The starting design was a 122-residue nanobody set against a largely helical face of a tRNA-uridine aminocarboxypropyltransferase from an unclassified Psychrosphaera. Every structure and binding outcome here was computed, not measured. Residues are numbered sequentially along each chain, not by an antibody scheme.

Target sequence: MARECCKRCDFPIVTCLCEAIKPVNNRTKLIVLQHPDEVKNKKNTIKLAKMACSNIEVFIGESEQDFADIMQTLVNSKTALLFPSDSATPFDQLASDISFDYLVILDGTWRKAKRIYFVNPWLKKLPHLQFALANESQYSIRSTSQEFSLSSIEAIAYSLEKLENLPPNNLLDLLNAFTVQFTKKMPEHVKQRYQ

Starting nanobody: QVQLQESGGGLVQAGGSLRLSCAASGRTFSTGAMGWFRQAPGKEREFVAAVRWMYGLTYNADSVKGRFTISRDNAKNTVSLQMNSLKPEDTAVYYCAAGERLFRNPELYDYWGQGTQVTVSS

Folding the sequences together gives this model.
């Protein structure tokens, strides 16, 4: 008995997300540096962004040699890195005429994203962007961002809103549809109990 | 455990404004988002707006875009909904909810308040 998958989204036909995919026509090219452990992660949200965004490319790896194909292009272009370093500029502080050709996203748990950042010195040379904390007095600068992290698709949605005025709704709606479909894969007795 | 309590509902004329507040108690900082839903008589519970607690990033239903503003007050551990240019179709019971993400689907929120009535007269 064959397992039927949708040819477009590669999900099983019964959990197909194609009707929830609404296009995001982003001008800023998203470059996702994806930790290898995320490739097998069924909950990873970059797969969703790849289906919706017109201008996105994913590179799997951890070190400079893994990213050699794109590294020179990024350092020679108007490229920003989304990473909350001490020197990162909050999106809201960017001048209205600032634009980038590329936005680099590090995809993984906070620990894995930090490892990619620190083992790739060329990333430190890029302008860094971050989302400002609301009411910074409640959260210290030194708090761990693991508990505060946006999922990759959320980070993409809001980055495109800040950079291009694209509504985040298409990506957030897709994330919501994915989350619902993921829970529907639970065994029926588990779903019915939710205990 | 999270407990949510809404306040600020009432009767207002069309074109008027109201500000709803939702006080959170318990371990609210362990959840990723809070939001507002509404339910008119005989209708399904409808997403209104949500905010990501850490970043203040918001997600608004198209029906309230430009008229409603969700915000978080970290000092008071509250989430507020400023409702301007109110219309009779905004009449509903408004519920505060808390969950891990900015969900539109009410089934994905873990905690709910009791609700507060908003009535907009023509």
């Amino acid at each position: 008995m064959a397992r039927e998958c949708c040819k477009r989204c590669d999900f099983p036909i019964v959990t197909c997300l194609c009707e929830a995919i609404k296009p995001v026509n982003n001008r800023t090219k998203l470059i996702v540096l994806q930790h290898p452990d995320e490739v097998k992660n069924k909950k990873n949200t970059i797969k969703l962004a790849k289906m919706a965004c017109s201008n996105i490319e994913v590179f799997i790896g951890e070190s400079e040699q893994d990213f050699a194909d794109i590294m020179q292009t990024l350092v020679n272009s108007k490229t920003a890195l989304l990473f909350p370093s001490d020197s990162a500029t909050p999106f809201d502080q960017l001048a209205s005429d600032i634009s980038f050709d590329y936005l680099v996203i590090l995809d993984g748990t906070w620990r894995k994203a930090k490892r990619i950042y620190f083992v790739n010195p060329w990333l430190k040379k890029l302008p860094h962007l971050q989302f400002a904390l609301a009411n910074e007095s409640q959260y210290s600068i030194r708090s761990t961002s693991q508990e505060f992290s946006l999922s990759s698709i959320e980070a993409i949605a809001y980055s495109l809103e800040k950079l291009e005025n694209l509504p985040p709704n298409n990506l957030l709606d897709l994330l919501n549809a994915f989350t619902v479909q993921f829970t529907k894969k639970m065994p029926e007795h588990v779903k019915q109990r939710y205990q | 455990q999270v407990q949510l309590q809404e306040s600020g509902g009432g009767l207002v004329q069309a074109g008027g404004s109201l500000r709803l507040s939702c006080a959170a108690s318990g371990r609210t900082f362990s959840t990723g988002a809070m939001g507002w839903f509404r339910q008119a008589p005989g209708k399904e519970r409808e997403f209104v707006a949500a905010v990501r607690w850490m970043y203040g990033l918001t997600y608004n239903a198209d029906s309230v875009k430009g008229r409603f503003t969700i915000s978080r007050d970290n000092a008071k551990n509250t989430v507020s909904l400023q409702m301007n240019s109110l219309k009779p179709e905004d009449t509903a019971v408004y519920y505060c909810a808390a969950g891990e993400r900015l969900f539109r689907n009410p089934e994905l929120y873990d905690y709910w308040g009791q609700g507060t009535q908003v009535t907009v007269s023509s």

The binder's CDR2 made most of the contacts. Its Met54, Tyr55 and Leu57 lay across a hydrophobic patch formed by target Phe131, Leu133, Phe148, Leu150 and Tyr158, while its Arg52 paired with target Glu154. CDR3 rested along the target helix bearing Asp173, Asn176 and Thr179. Each mutant was made from the current lead, initially this design, and compared with it.

Met54Arg replaced a CDR2 methionine that lay against target Leu133 and Phe148 and shared a backbone hydrogen bond with Ala134. Applied to this binder, the mutation was predicted to be roughly neutral, and it was not kept. The pose shifted, and arginine lost Phe148 but retained Leu133 and the backbone bond. Its long aliphatic stem probably stood in for methionine.

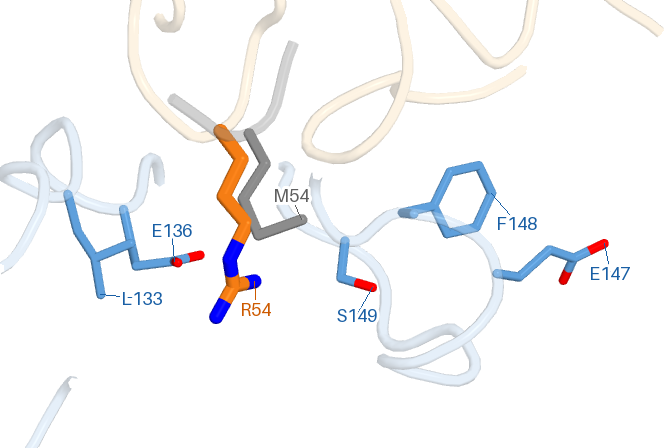
Met54Arg, with the old side chain gray, the new one orange, and target Leu133, Glu136, Glu147, Phe148 and Ser149 blue. Here and below, any dashes link polar atoms that lie close in one sampled model; the discussion ignores those that don't recur across predictions.

Tyr55Gly removed a CDR2 side chain that touched target Phe131, Leu133, Phe148 and Leu150 and hydrogen-bonded to the Phe148 backbone. Against the current lead, predicted binding was far weaker. No reliable pose emerged, presumably because glycine left the hydrophobic patch uncovered and made the loop more flexible.

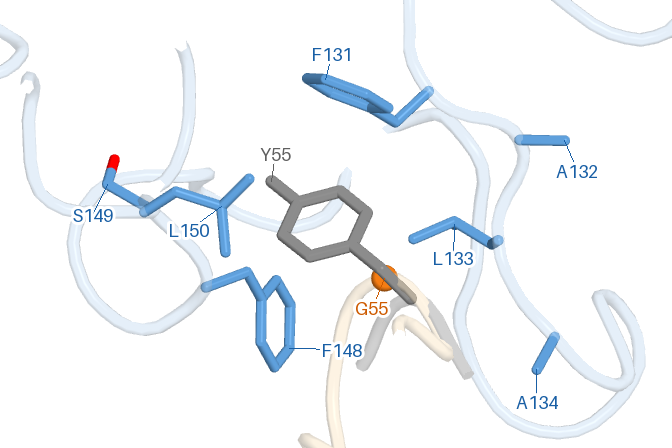
Tyr55Gly laid onto the earlier pose, with target Phe131, Leu133, Phe148 and Leu150.

Leu57Tyr changed the CDR2 leucine resting on target Phe131 and Tyr158. In the model, this mutant looked like a much worse binder than the current lead. It could not be placed with confidence. The space beside those two rings may suit a compact aliphatic group better than a longer, rigid phenol.

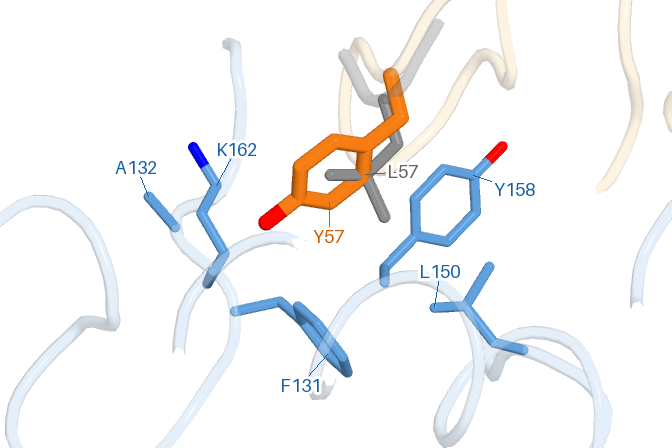
Leu57Tyr beside target Phe131, Leu150, Tyr158 and Lys162.

Thr58Trp altered a CDR2 residue whose backbone hydrogen-bonded to target Tyr158. The prediction was of greatly weakened binding, with no dependable pose. Since the original contact used the main chain, the bulky indole may have disturbed the local conformation that presented it.

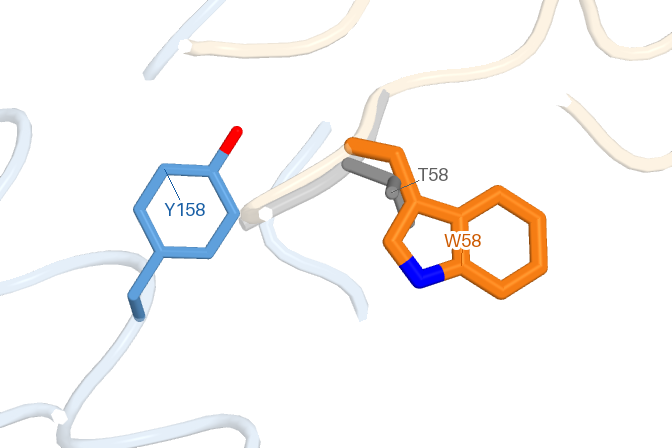
Thr58Trp beside target Tyr158.

Arg52Lys exchanged the CDR2 arginine that formed a salt bridge with target Glu154, leaned on Leu150 and hydrogen-bonded to the Ser149 backbone. Modelled engagement of the target waned sharply, and the binder's position became uncertain. Charge alone was apparently insufficient: lysine's single amine cannot span several partners as a broad guanidinium group can.

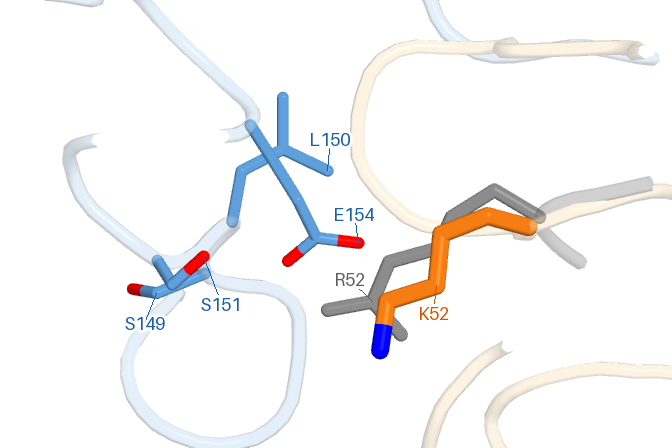
Arg52Lys laid onto the earlier pose, with target Ser149, Leu150, Ser151 and Glu154.

Phe103Leu put an aliphatic side chain in place of the CDR3 ring that lay on target Thr179. The mutation was predicted to be highly detrimental to binding. No convincing complex formed, suggesting that leucine lacked the reach or flat surface needed against this helix.

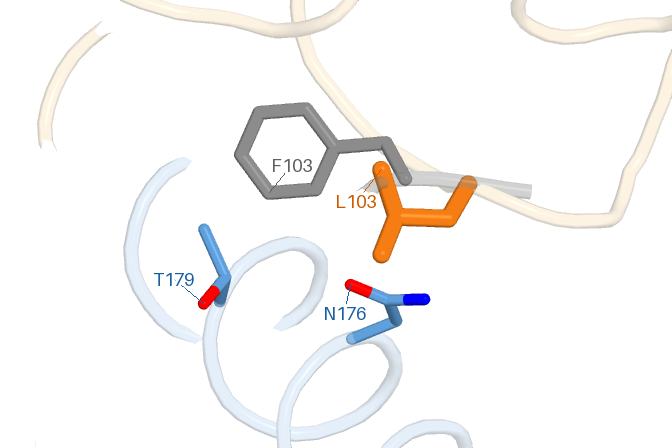
Phe103Leu near target Asn176 and Thr179.

Leu102Gly stripped away the CDR3 side chain that met target Tyr158. The modelled mutant looked like a far poorer binder than the current lead and had no well-defined pose. Lost hydrophobic contact and a looser loop could both have contributed.

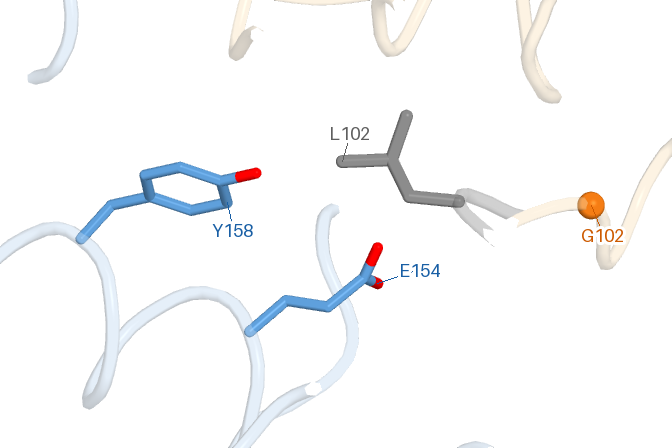
Leu102Gly laid onto the earlier pose, with target Glu154 and Tyr158.

Phe103Tyr added a hydroxyl to the CDR3 ring on target Thr179. Predicted binding was stronger, and this mutant became the current lead. Tyrosine rested on the same threonine, so its contacts did not explain the gain. Taken with the leucine result, the outcome suggested a preference for an aromatic ring here.

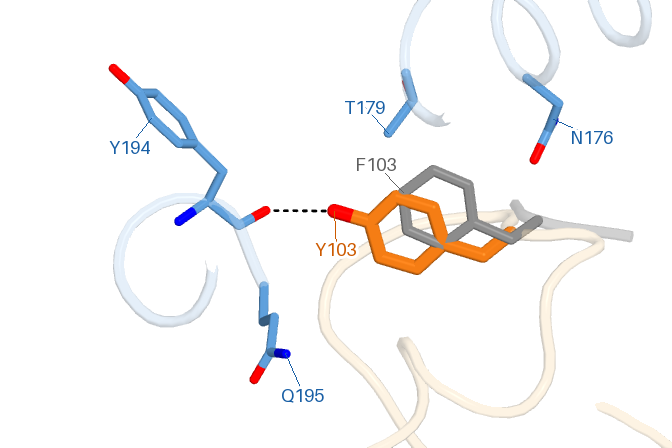
Phe103Tyr near target Asn176, Thr179, Tyr194 and Gln195.

Tyr55Phe removed the hydroxyl from the CDR2 ring, which in the new lead touched target Phe131, Leu133 and Leu150. The computed verdict was much weakened binding. Phenylalanine kept those partners, but the pose shifted, and binder Leu102 lost both its contact with target Tyr158 and its backbone hydrogen bond to Asn176. The hydroxyl may have helped set the binder's orientation, although it had no evident bonding partner in this lead.

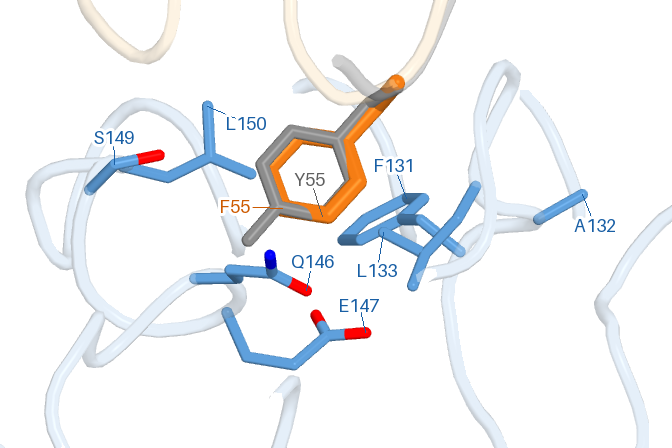
Tyr55Phe among target Phe131, Leu133, Ser149 and Leu150.

Leu108Ile moved the branch point of a CDR3 side chain that only grazed target Thr179 and Gln195. Predicted engagement waned. Isoleucine still brushed Thr179 but not Gln195, and the backbone bond from binder Leu102 to target Asn176 disappeared. Branching nearer the main chain may have nudged the loop out of place.

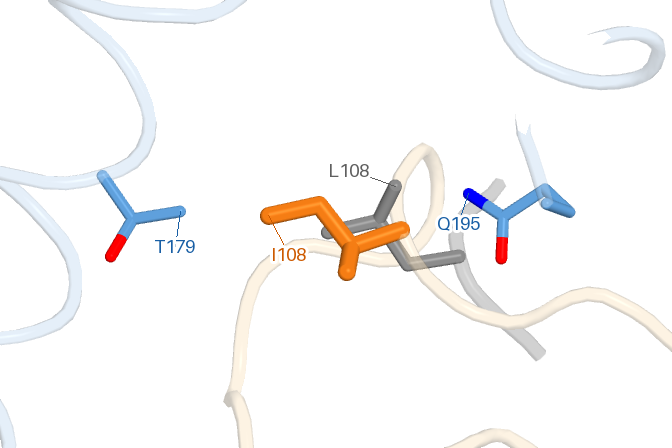
Leu108Ile near target Thr179 and Gln195.

Leu108Arg introduced a charge at the same light contact with target Thr179 and Gln195. This mutation was predicted to be very harmful to binding, and it gave no trustworthy pose. Both substitutions suggested that leucine's shape mattered more than its sparse contacts implied, perhaps in supporting CDR3.

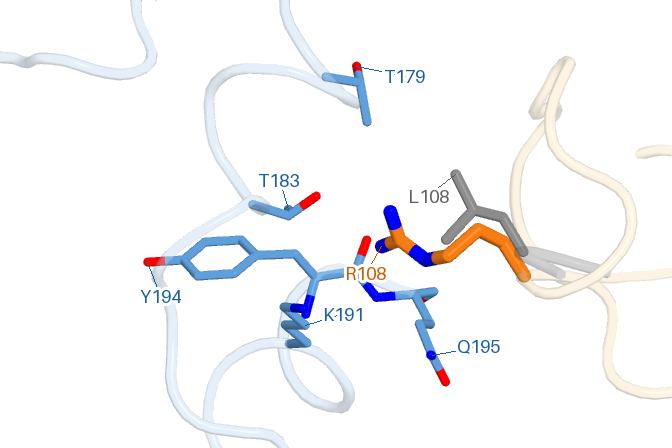
Leu108Arg laid onto the earlier pose, with target Thr179, Thr183, Lys191, Tyr194 and Gln195.

Ser30Trp enlarged a CDR1 residue that had no steady contact with the target. Compared with the current lead, binding was expected to be far weaker, and no clear arrangement emerged. The serine offered no lost contact to explain this, though the indole might have crowded neighbouring loops.

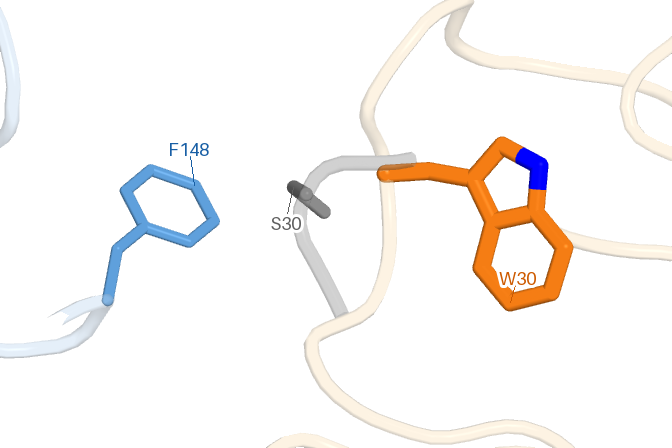
Ser30Trp laid onto the earlier pose, with target Phe148.

Leu57Lys replaced the CDR2 leucine that now nestled among target Phe131, Leu150 and Tyr158. By prediction, the mutant looked like a much worse binder, with no secure placement. Burying a charge among these side chains would probably be costly. Like tyrosine, lysine is also longer and more polar than leucine.

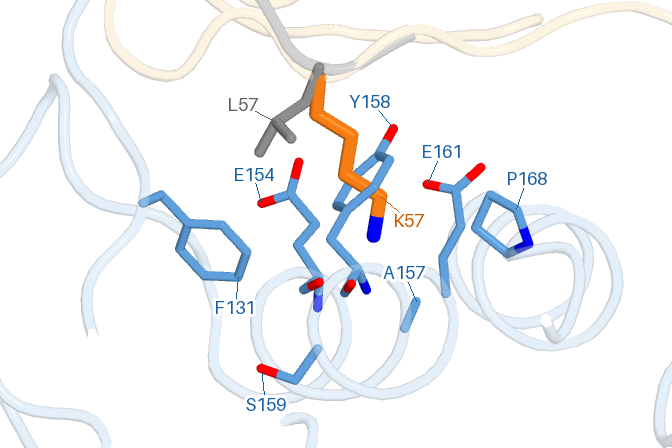
Leu57Lys laid onto the earlier pose, with target Phe131, Glu154, Tyr158 and Glu161.

Tyr59Lys changed a CDR2 tyrosine that lay against target Leu172 and hydrogen-bonded to Asp173. The prediction was of severely weakened binding, and the pose was left unresolved. Lysine could in principle pair with the aspartate, but it probably could not replace a ring that supplied both a hydrophobic face and a well-placed donor.

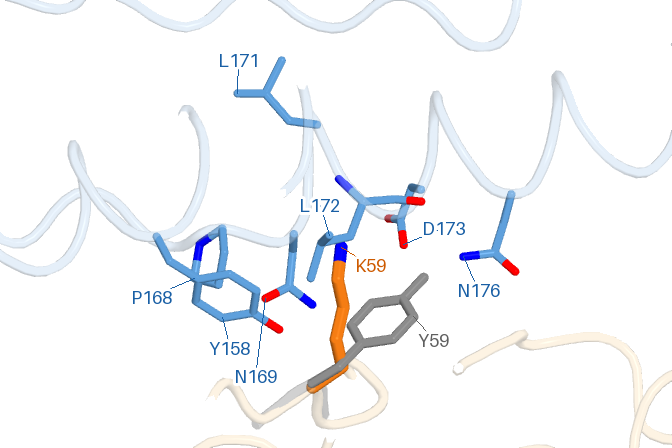
Tyr59Lys laid onto the earlier pose, with target Asn169, Leu172 and Asp173.

Arg101Gly removed a CDR3 side chain in only glancing contact with target Ser149 and Glu154. Computed engagement fell steeply. Glycine remained marginally in touch with Ser149, but the binder shifted and its framework Arg72 left target Ala134. Added flexibility, or the loss of positive charge near Glu154, may have been responsible.

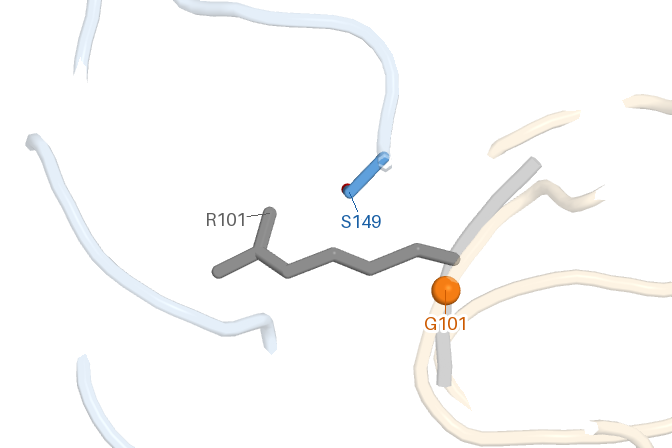
Arg101Gly near target Ser149, with the old binder laid onto the new pose.

Met54Gly deleted the side chain of the CDR2 residue that touched target Leu133 and bonded, backbone to backbone, with Ala134. The mutation was predicted to be detrimental to binding. The hydrogen bond survived, but the Leu133 contact did not. Since arginine had preserved that contact and been tolerated, this position seemed to need a side chain long enough to reach the leucine.

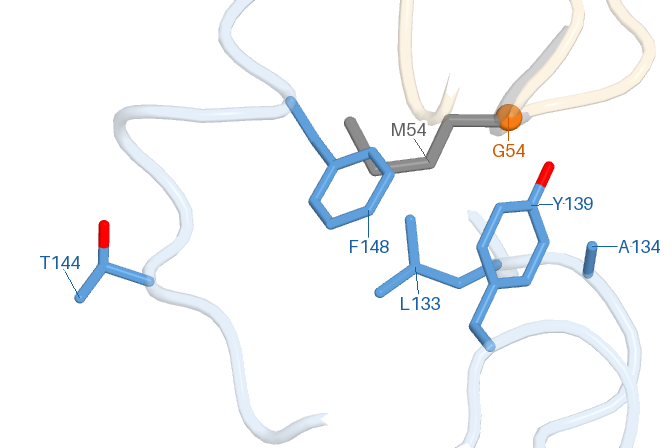
Met54Gly near target Leu133, Ala134 and Phe148.

Asn105Tyr placed a ring at a CDR3 position that merely skimmed target Asn176 and Val180. Predicted binding was far stronger, and the mutant, which also carried Phe103Tyr, became the current lead. The tyrosine settled against target Asn176, Val180, Met186 and Tyr194. Binder Glu107 gained contacts with target Met186 and Val190 and a salt bridge to Arg193, while binder Arg52 lost its bridge to target Glu154. The ring probably filled an unused, largely hydrophobic hollow and brought CDR3 together with the target's C-terminal helix.

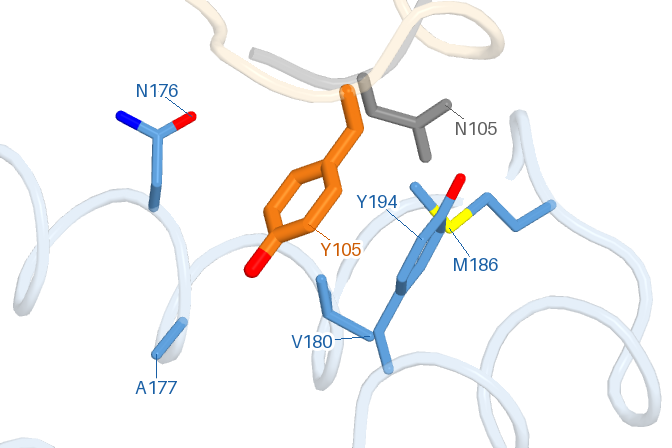
Asn105Tyr among target Asn176, Ala177, Val180, Met186 and Tyr194.

Tyr55Phe was then made in this new background, where the CDR2 tyrosine still touched target Phe131, Leu133 and Leu150. The modelled mutant looked like a far worse binder than the current lead and could not be positioned reliably. The enlarged CDR3 interface apparently did not make the hydroxyl dispensable, though the contacts did not reveal why.

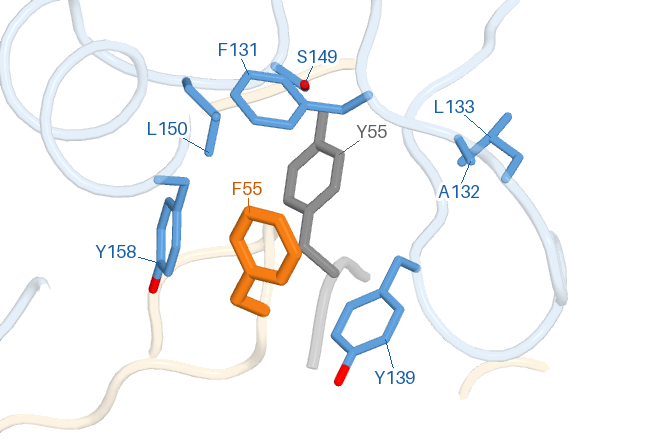
Tyr55Phe in the Asn105Tyr background, with target Phe131, Leu133, Tyr139 and Leu150.

The best design overall was Phe103Tyr/Asn105Tyr, which had a confidently modelled interface and was predicted to bind far better than the starting nanobody.

Final sequence: QVQLQESGGGLVQAGGSLRLSCAASGRTFSTGAMGWFRQAPGKEREFVAAVRWMYGLTYNADSVKGRFTISRDNAKNTVSLQMNSLKPEDTAVYYCAAGERLYRYPELYDYWGQGTQVTVSS

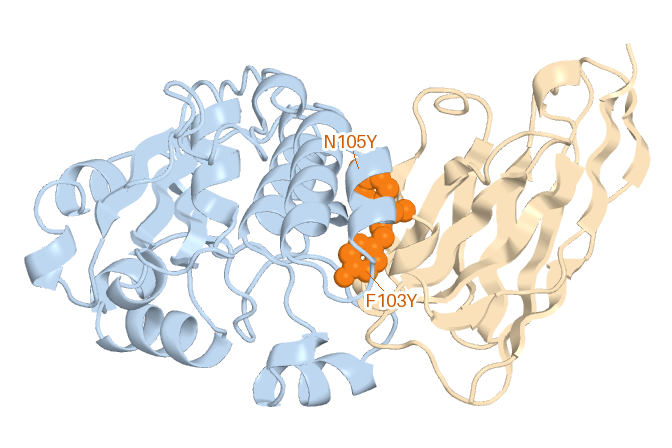
The final complex, with the target pale blue, the binder pale orange, and the Phe103Tyr/Asn105Tyr side chains as orange spheres.

Taken together, the predictions favored a binder that covered two hydrophobic regions of this target. At the patch around target Phe131, Leu133, Leu150 and Tyr158, they favored a long side chain at binder position 54, tyrosine with its hydroxyl at 55, and leucines at 57 and 102. At the region around target Val180, Met186 and Tyr194, they favored tyrosine at binder position 105, accompanied by Glu107 and Leu108, both of which finally touched Met186. Position 103 did best as tyrosine, although it was not among the final direct contacts.

Polar pairings bordered these regions in the final model: binder Tyr59 and Arg104 met target Asp173, binder Arg101 met target Glu154, and binder Glu107 and Asp110 met target Arg193 and Lys185, respectively. The predictions disfavored trimming contact residues to glycine, placing lysine at binder position 57 or 59, and putting bulky rings at 30, 57 or 58. Even the conservative Arg52Lys, Tyr55Phe and Leu108Ile lowered predicted binding. What the predictions favored was leaving CDR2 intact and extending CDR3 with an aromatic side chain onto nearby uncovered surface.